A tryptophan sits in a loop of the target, a glyoxalase superfamily protein from Bdellovibrio, between a proline and a phenylalanine. That loop forms the binding site together with a helix bearing another phenylalanine and several nearby acidic side chains.

Target sequence: MTRSRIESLKTRAKLLQKSKAKNGEQIQLKDALNKIANLSGFENWRELKHTLEVNDLLINPRGRGPQTLPWFKSYAEALAFRDESNGILVPYQKDFFVADEDYLKALNLDAQDPDLLKVGRNWAEPKDKAAWERLLQRMTKES

Starting design, a 72-residue minibinder: SPLTLVESYRLMKRLLKLLRRALADGADSGVDPDEIIRLYRRSVRAYRRYGSSFRRQFRVIRRDYRRFLRAR

Structure prediction before any mutation:
Amino acid sequence: MTRSRIESLKTRAKLLQKSKAKNGEQIQLKDALNKIANLSGFENWRELKHTLEVNDLLINPRGRGPQTLPWFKSYAEALAFRDESNGILVPYQKDFFVADEDYLKALNLDAQDPDLLKVGRNWAEPKDKAAWERLLQRMTKES
Amino acid sequence: SPLTLVESYRLMKRLLKLLRRALADGADSGVDPDEIIRLYRRSVRAYRRYGSSFRRQFRVIRRDYRRFLRAR
Repeated sequence: MTRSRIESLKTRAKLLQKSKAKNGEQIQLKDALNKIANLSGFENWRELKHTLEVNDLLINPRGRGPQTLPWFKSYAEALAFRDESNGILVPYQKDFFVADEDYLKALNLDAQDPDLLKVGRNWAEPKDKAAWERLLQRMTKES
Repeated sequence: SPLTLVESYRLMKRLLKLLRRALADGADSGVDPDEIIRLYRRSVRAYRRYGSSFRRQFRVIRRDYRRFLRAR
């Protein structure tokens, strides 16, 4: 899924590069990729790719999606539910869901992981970016 | 009085655990069938009240509840 989206976006970038060349403008593929990222609301290609890869990890942990978790369109409602349930707010695209310990296990995370404490219970606004990147690395590890 | 959103989530989570035990272990599960039915009825009311938040969760519950009824 994410690999297919990334390849589709790369194809769009190659087409943009060809279109520019037909109009006498040579650009590198890197520049075309960054333009595609800008049109999608991202600062550059690296940021877009990272975001898509993170989203894929969060929505399909080990083949099990968050089907049994509550979902919210409102950030405020998700925060309120997180506080009452003592859960973790997880962003996905324009929506949010609130995770529990079973979801953390599906991500191959220990509920007592010190990096979870550093990141906090709102993954839309991690308190510690380095801790967040370490958690992401553990999520990508094969079991 | 009606359940809150969080209480409804916890009720549905408990119901799903009971359903999975009953489907896996059958008569040896020790699960009271009347408790499953009562929790399911409450889950339907919670879904009607909070629908969009529980759509995915209730779909799983309804599927497993139907299997539970057929296995009885």

All structures and binding effects here are computed predictions, and none is measured experimentally. The binder meets the site with two helices. Every swap is made in the binder, and each variant is compared with the parent sequence, meaning the best design so far.

Does the variant with tyrosine 9 to methionine, phenylalanine 54 to tyrosine and arginine 56 to lysine gain or lose affinity? It is predicted to lose a great deal. In the parent, Tyr9 rests against the target's Pro70 and Phe81 and hydrogen-bonds to its Asp100, while Phe54 meets target Pro70 and Arg56 lies along target Gln67 and Trp71. The variant cannot be placed reliably on the target, and no single swap can be blamed.

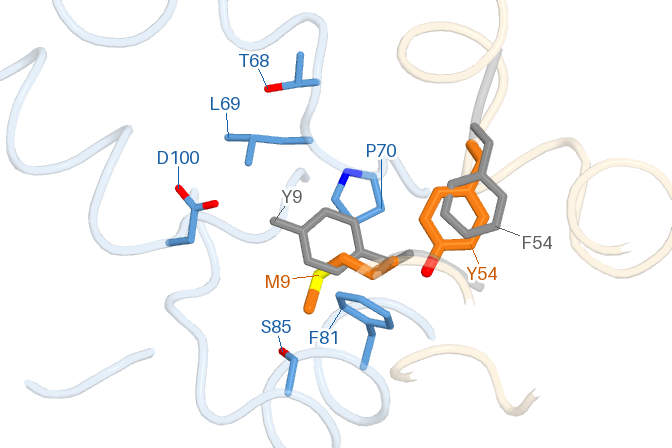
Tyrosine 9 to methionine and phenylalanine 54 to tyrosine near target Pro70, Phe81 and Asp100, with old side chains gray, new ones orange and target residues blue. Each close-up shows one of several predicted models, with close polar atoms joined by dashes; the text goes by what most predictions agree on, which may be fewer bonds.

Is binding gained or reduced with valine 6 to phenylalanine, lysine 13 to arginine and serine 52 to aspartate? Predicted binding is reduced. The parent's Val6 nestles against target Phe81, Glu84 and Ser85, its Lys13 forms a salt bridge with target Asp100, and its Ser52 grazes target Trp71. A ring may be too bulky at position 6, but there is no dependable model of the complex to confirm it.

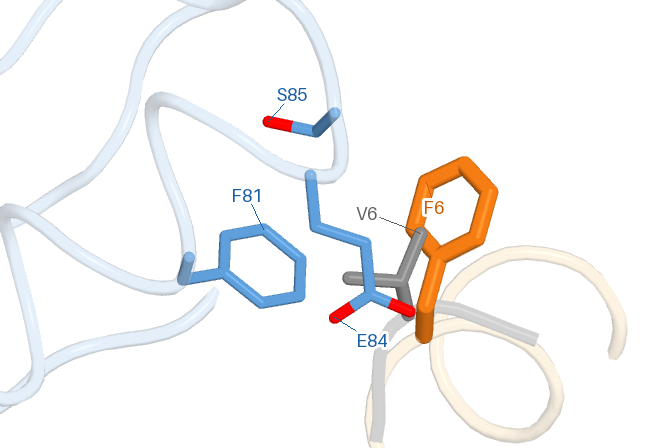
Valine 6 to phenylalanine beside target Phe81, Glu84 and Ser85.

What would you expect valine 6 to arginine to do to binding? It is expected to weaken it, and the binder's placement becomes uncertain. Although the target's Glu84 offers an opposite charge, a long, charged side chain probably cannot reproduce valine's compact fit against target Phe81.

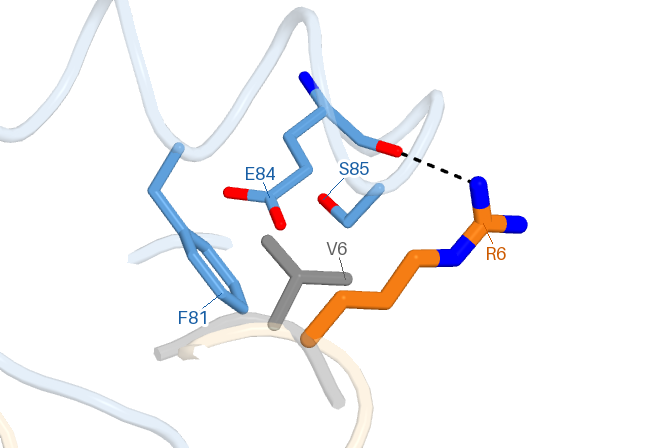
Valine 6 to arginine beside target Phe81, Glu84 and Ser85.

Are valine 6 to alanine, arginine 10 to histidine and valine 60 to isoleucine likely to strengthen binding? No, they are predicted to weaken it, and no trustworthy bound arrangement emerges. The parent's Arg10 only brushes target Glu84 and Ser85, as its Val60 does target Gln67. Lost packing at position 6 is therefore a plausible cause, though it is not isolated.

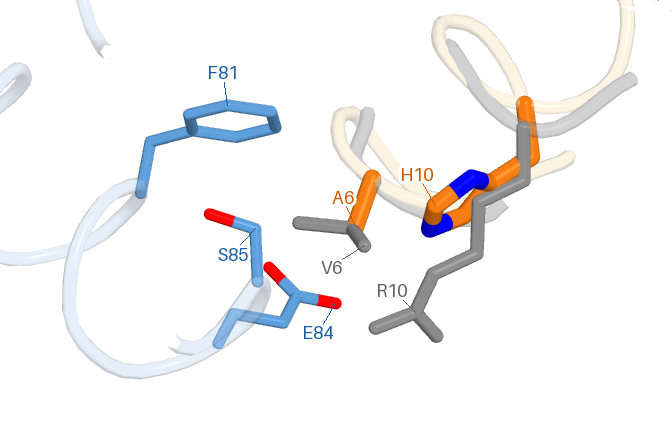
Valine 6 to alanine and arginine 10 to histidine near target Phe81, Glu84 and Ser85.

A quick check on leucine 5 to alanine: gain, loss or wash? A large predicted gain, and this variant becomes the parent sequence. Leu5 touches target Phe72 and Phe81, whereas Ala5 keeps only Phe81. Elsewhere, binder Tyr9 now reaches target Leu69, and binder Lys13 adds a salt bridge to target Asp102. The smaller side chain may let the first helix settle more snugly.

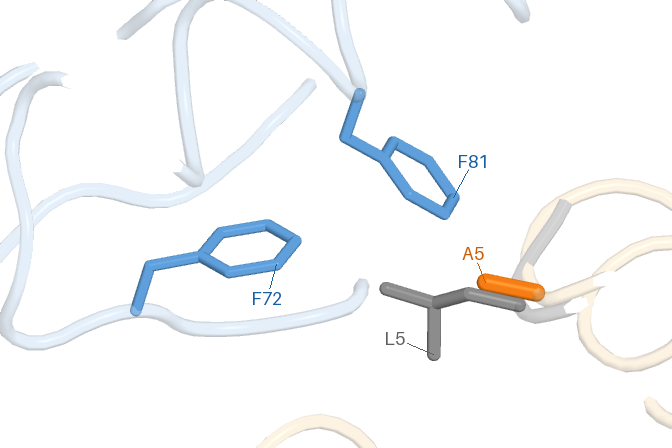
Leucine 5 to alanine with target Phe72 and Phe81.

Does the serine 53 to leucine variant gain or lose affinity? It loses predicted affinity. Ser53 lies against target Phe72 and makes a backbone-to-backbone hydrogen bond with target Trp71. Leucine touches target Pro70 and Phe72, but that bond disappears, as does binder Phe54's contact with Pro70. The extra bulk seems to pry the backbones apart.

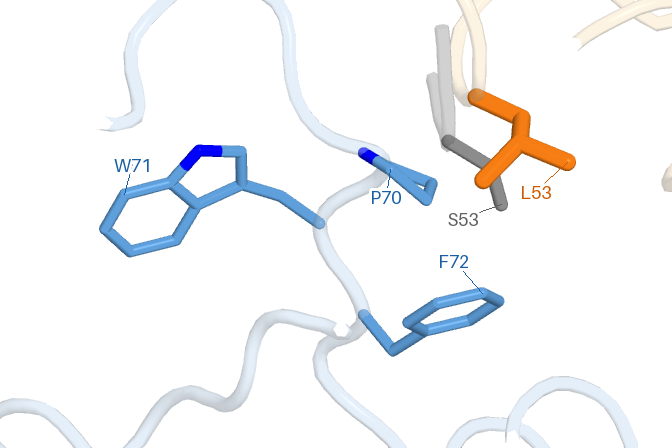
Serine 53 to leucine with target Pro70, Trp71 and Phe72.

Is binding gained or reduced with serine 29 to aspartate? Neither; computed binding is about the same, and the parent stays. This binder loop position has no lasting contact with the target in either form. A salt bridge appears between binder Lys17 and target Asp102, without evident benefit.

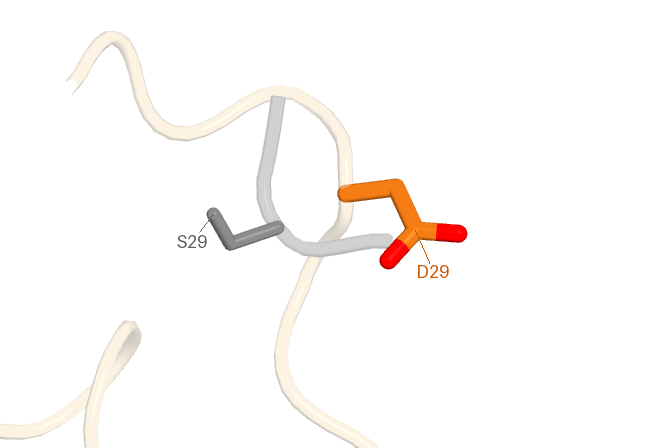
Serine 29 to aspartate, with no target residue close enough to draw.

What should valine 6 to arginine and leucine 16 to glutamine do to binding, if anything? They are predicted to weaken it sharply, leaving no convincing bound structure. The parent's Val6 sits against target Phe81, Glu84 and Ser85, and its Leu16 against target Thr68. Making both polar plausibly removes hydrophobic support at two points along the first helix.

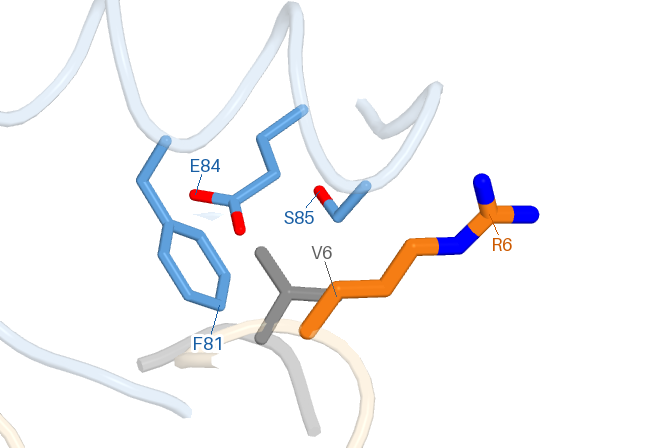
Valine 6 to arginine near target Phe81, Glu84 and Ser85.

Is arginine 10 to leucine, with phenylalanine 54 to serine, likely to strengthen binding? No, modelled binding is weaker. Neither new side chain holds a contact with the target. Binder Arg10 has only a glancing one to lose, but Phe54 covers the target's Pro70 and Phe81, so removing that ring is the likelier cause.

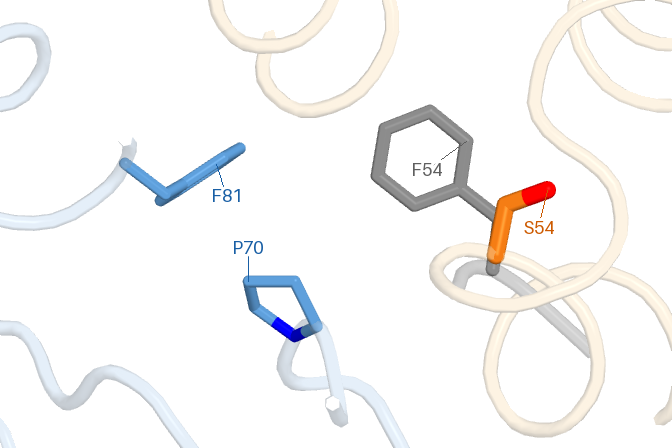
Phenylalanine 54 to serine with target Pro70 and Phe81.

Is the effect of tyrosine 9 to phenylalanine and glutamine 57 to methionine on affinity positive, negative or null? The predicted effect is positive, and both swaps join the parent sequence. Phe9 keeps tyrosine's packing against target Leu69, Pro70 and Phe81 but gives up the hydrogen bond to Asp100. Met57 retains the backbone bond to target Gln67 and the packing against Thr68, while losing a bond to Thr68's backbone. Binder Lys17 also pairs with target Asp102. Polar groups must shed water to bind, so the lost bonds may not repay that cost, though either swap could carry the gain.

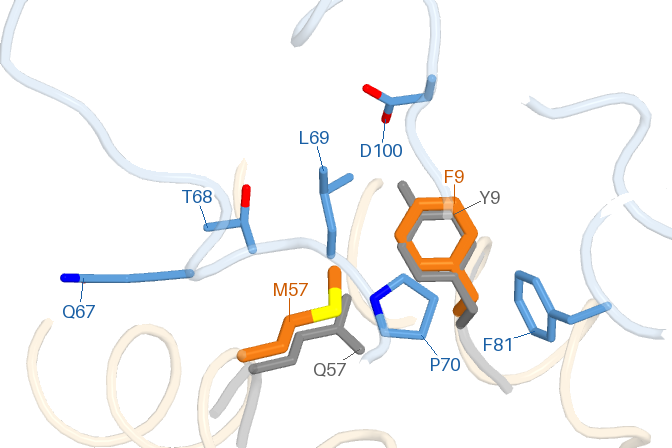
Tyrosine 9 to phenylalanine and glutamine 57 to methionine with target Gln67, Thr68, Pro70 and Phe81.

And methionine 57 to threonine: gain, loss or wash? A large predicted loss. Threonine keeps the contacts with target Gln67 and Thr68 and adds a hydrogen bond to Thr68's backbone. Binder Thr4 gains a bond to target Glu84 and binder Phe9 reaches target Thr68, but the binder's Lys13 and Lys17 both lose their salt bridges to target Asp102. The short, branched side chain may shift how the binder sits.

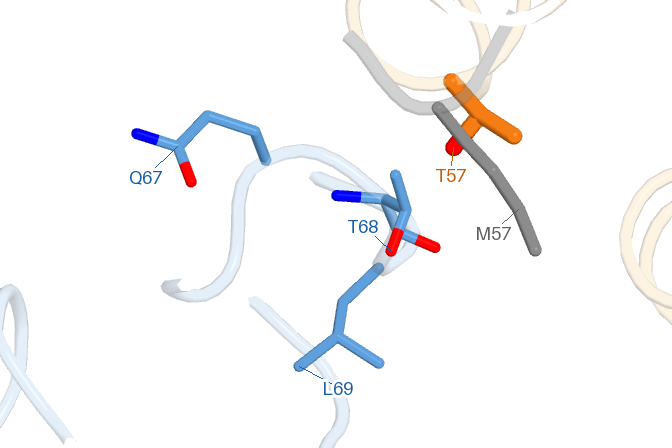
Methionine 57 to threonine with target Gln67, Thr68 and Leu69.

Does the arginine 20 to proline variant gain or lose affinity? Neither; predicted affinity is roughly conserved, and the swap is not kept. Arg20 puts a positive charge near the target's Arg64, which proline merely skims. Binder Met57 gains contact with target Leu69 and Pro70, while binder Val60 leaves target Thr68. Any relief from repulsion may be offset by proline's poor fit in a helix.

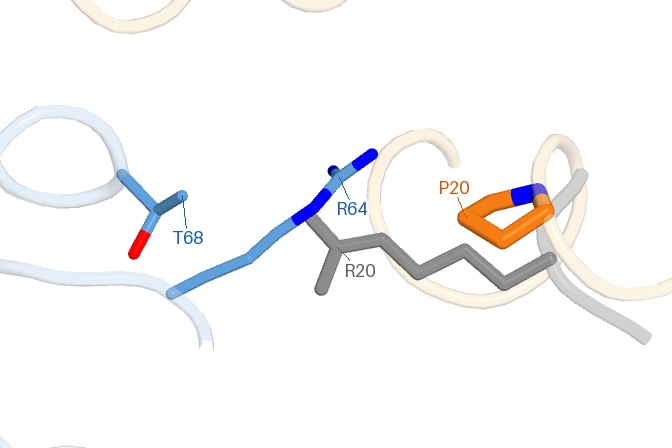
Arginine 20 to proline with target Arg64 and Thr68.

Is binding gained or reduced with leucine 15 to alanine and serine 53 to alanine? Reduced, according to the prediction. Position 15 makes no stable target contact either way, and Ala53 preserves serine's interactions with target Trp71 and Phe72. The contacts do not explain the loss.

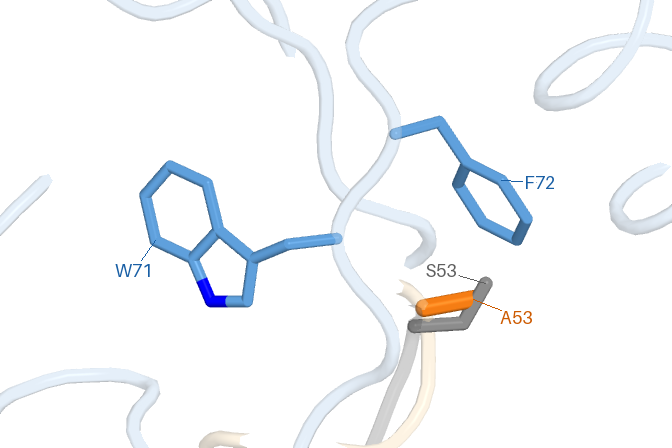
Serine 53 to alanine with target Trp71 and Phe72.

What would you expect from serine 1 to glycine, serine 53 to alanine and arginine 72 to leucine? Essentially no change in predicted binding, so the parent stays. The binder's two end residues do not engage the target before or after, and Ala53 again holds target Trp71 and Phe72. Alanine thus seems tolerated here, which casts suspicion on the Leu15 swap in the previous variant.

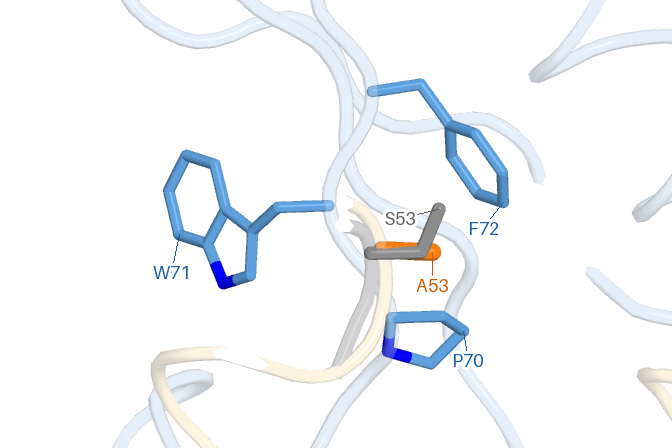
Serine 53 to alanine with target Pro70, Trp71 and Phe72.

Are phenylalanine 9 to tryptophan, methionine 57 to glutamine and alanine 71 to arginine likely to strengthen binding? No, they are predicted to weaken it greatly. Trp9 keeps target Pro70 and Phe81 but loses Leu69. Gln57 bonds to the backbone of target Thr68 but loses the backbone link to Gln67, and binder position 71 stays off the interface. The larger ring may disturb the fit along the loop, though its share is unknown.

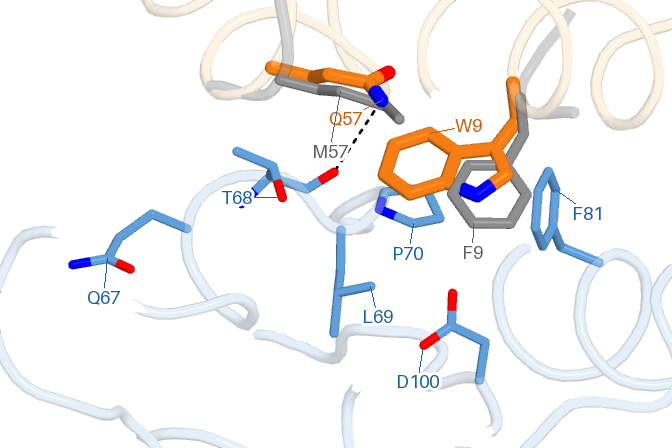
Phenylalanine 9 to tryptophan and methionine 57 to glutamine with target Gln67, Thr68, Leu69, Pro70 and Phe81.

Is the effect of lysine 13 to arginine on affinity positive, negative or null? The computed effect is negative. Lys13 bridges target Asp100 and Asp102, whereas arginine pairs only with Asp100, and binder Lys17 also loses Asp102. Since the charge is unchanged, lysine's smaller tip probably suits this acidic pair better.

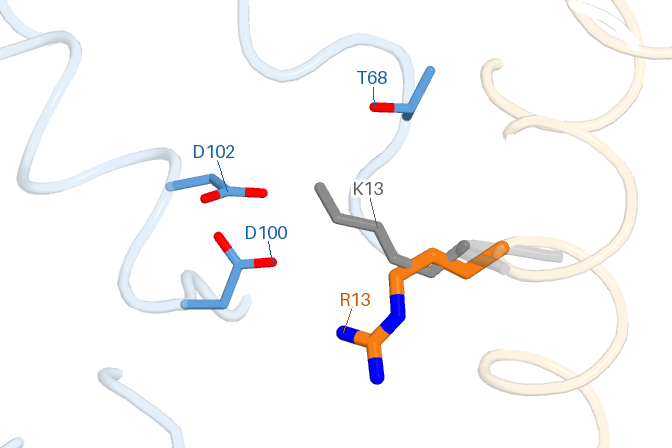
Lysine 13 to arginine with target Thr68, Asp100 and Asp102.

A quick check on threonine 4 to valine: gain, loss or wash? A predicted wash, and the parent is retained. Thr4 just grazes target Glu84, and valine makes no persistent contact. The binder's Pro2 and Leu3 meet Glu84 instead, to no apparent advantage.

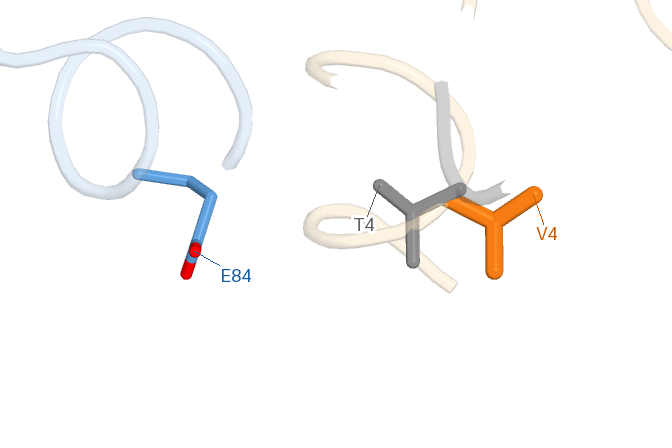
Threonine 4 to valine with target Glu84.

Does the variant with leucine 16 to valine, arginine 20 to aspartate and serine 53 to alanine gain or lose affinity? It gains predicted affinity, and all three swaps are carried forward. Asp20 replaces a like-charge encounter with a salt bridge to target Arg64. Val16 keeps target Thr68 and also touches Arg64, while Ala53 preserves serine's contacts. The improved match to Arg64 is a plausible explanation, but no swap is isolated.

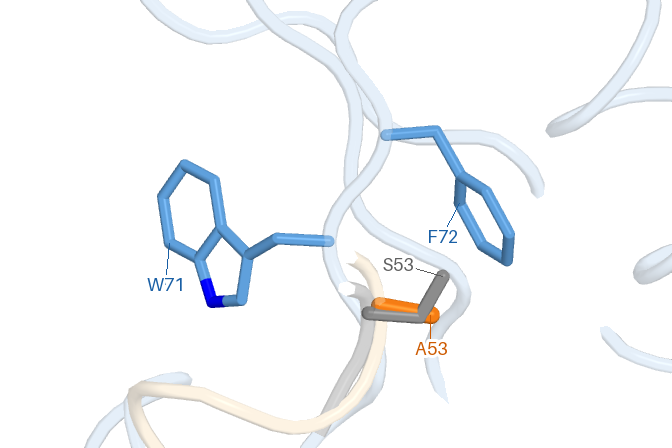
Serine 53 to alanine beside target Trp71 and Phe72.

Which design is best overall? It is this last variant, which combines Ala5, Phe9, Val16, Asp20, Ala53 and Met57. Its interface is modelled with confidence, and it is predicted to bind far better than the starting design.

Final sequence: SPLTAVESFRLMKRLVKLLDRALADGADSGVDPDEIIRLYRRSVRAYRRYGSAFRRMFRVIRRDYRRFLRAR

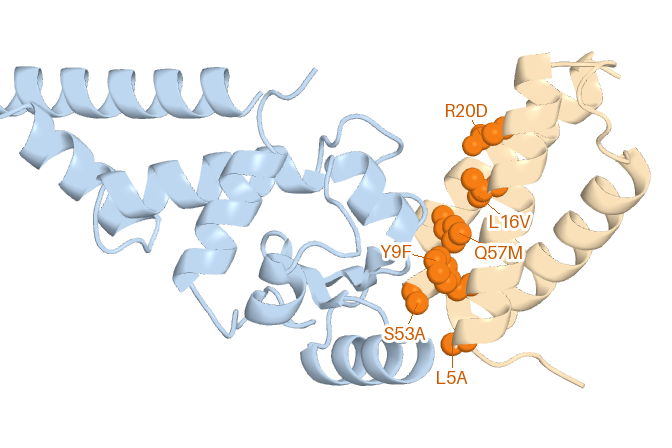
The whole final complex, with the target pale blue, the binder pale orange and side chains that differ from the start shown as orange spheres.

What does this target want from a binder? Around the target's Pro70 and Phe81, the predictions favor hydrophobic side chains of well-matched size: alanine at binder position 5, valine at 6 and phenylalanine at 9 and 54. Farther along the first helix they favor complementary charge, with Lys13 facing target Asp100 and Asp102, Lys17 sharing Asp102, and Asp20 facing target Arg64 beside a hydrophobic Val16. On the second helix, they favor serine or alanine at 53 and methionine at 57, which keep backbone hydrogen bonds to target Trp71 and Gln67. Between them, binder Arg56 lies against the tryptophan and pairs with target Asp95.

The predictions disfavor leucine at binder position 5 or 53, arginine at 6 or 13, and threonine at 57. Tryptophan at 9 and serine at 54 are also suspect, though each appears only alongside other swaps. A close fit along the target's loop seems to matter more than extra side-chain hydrogen bonds.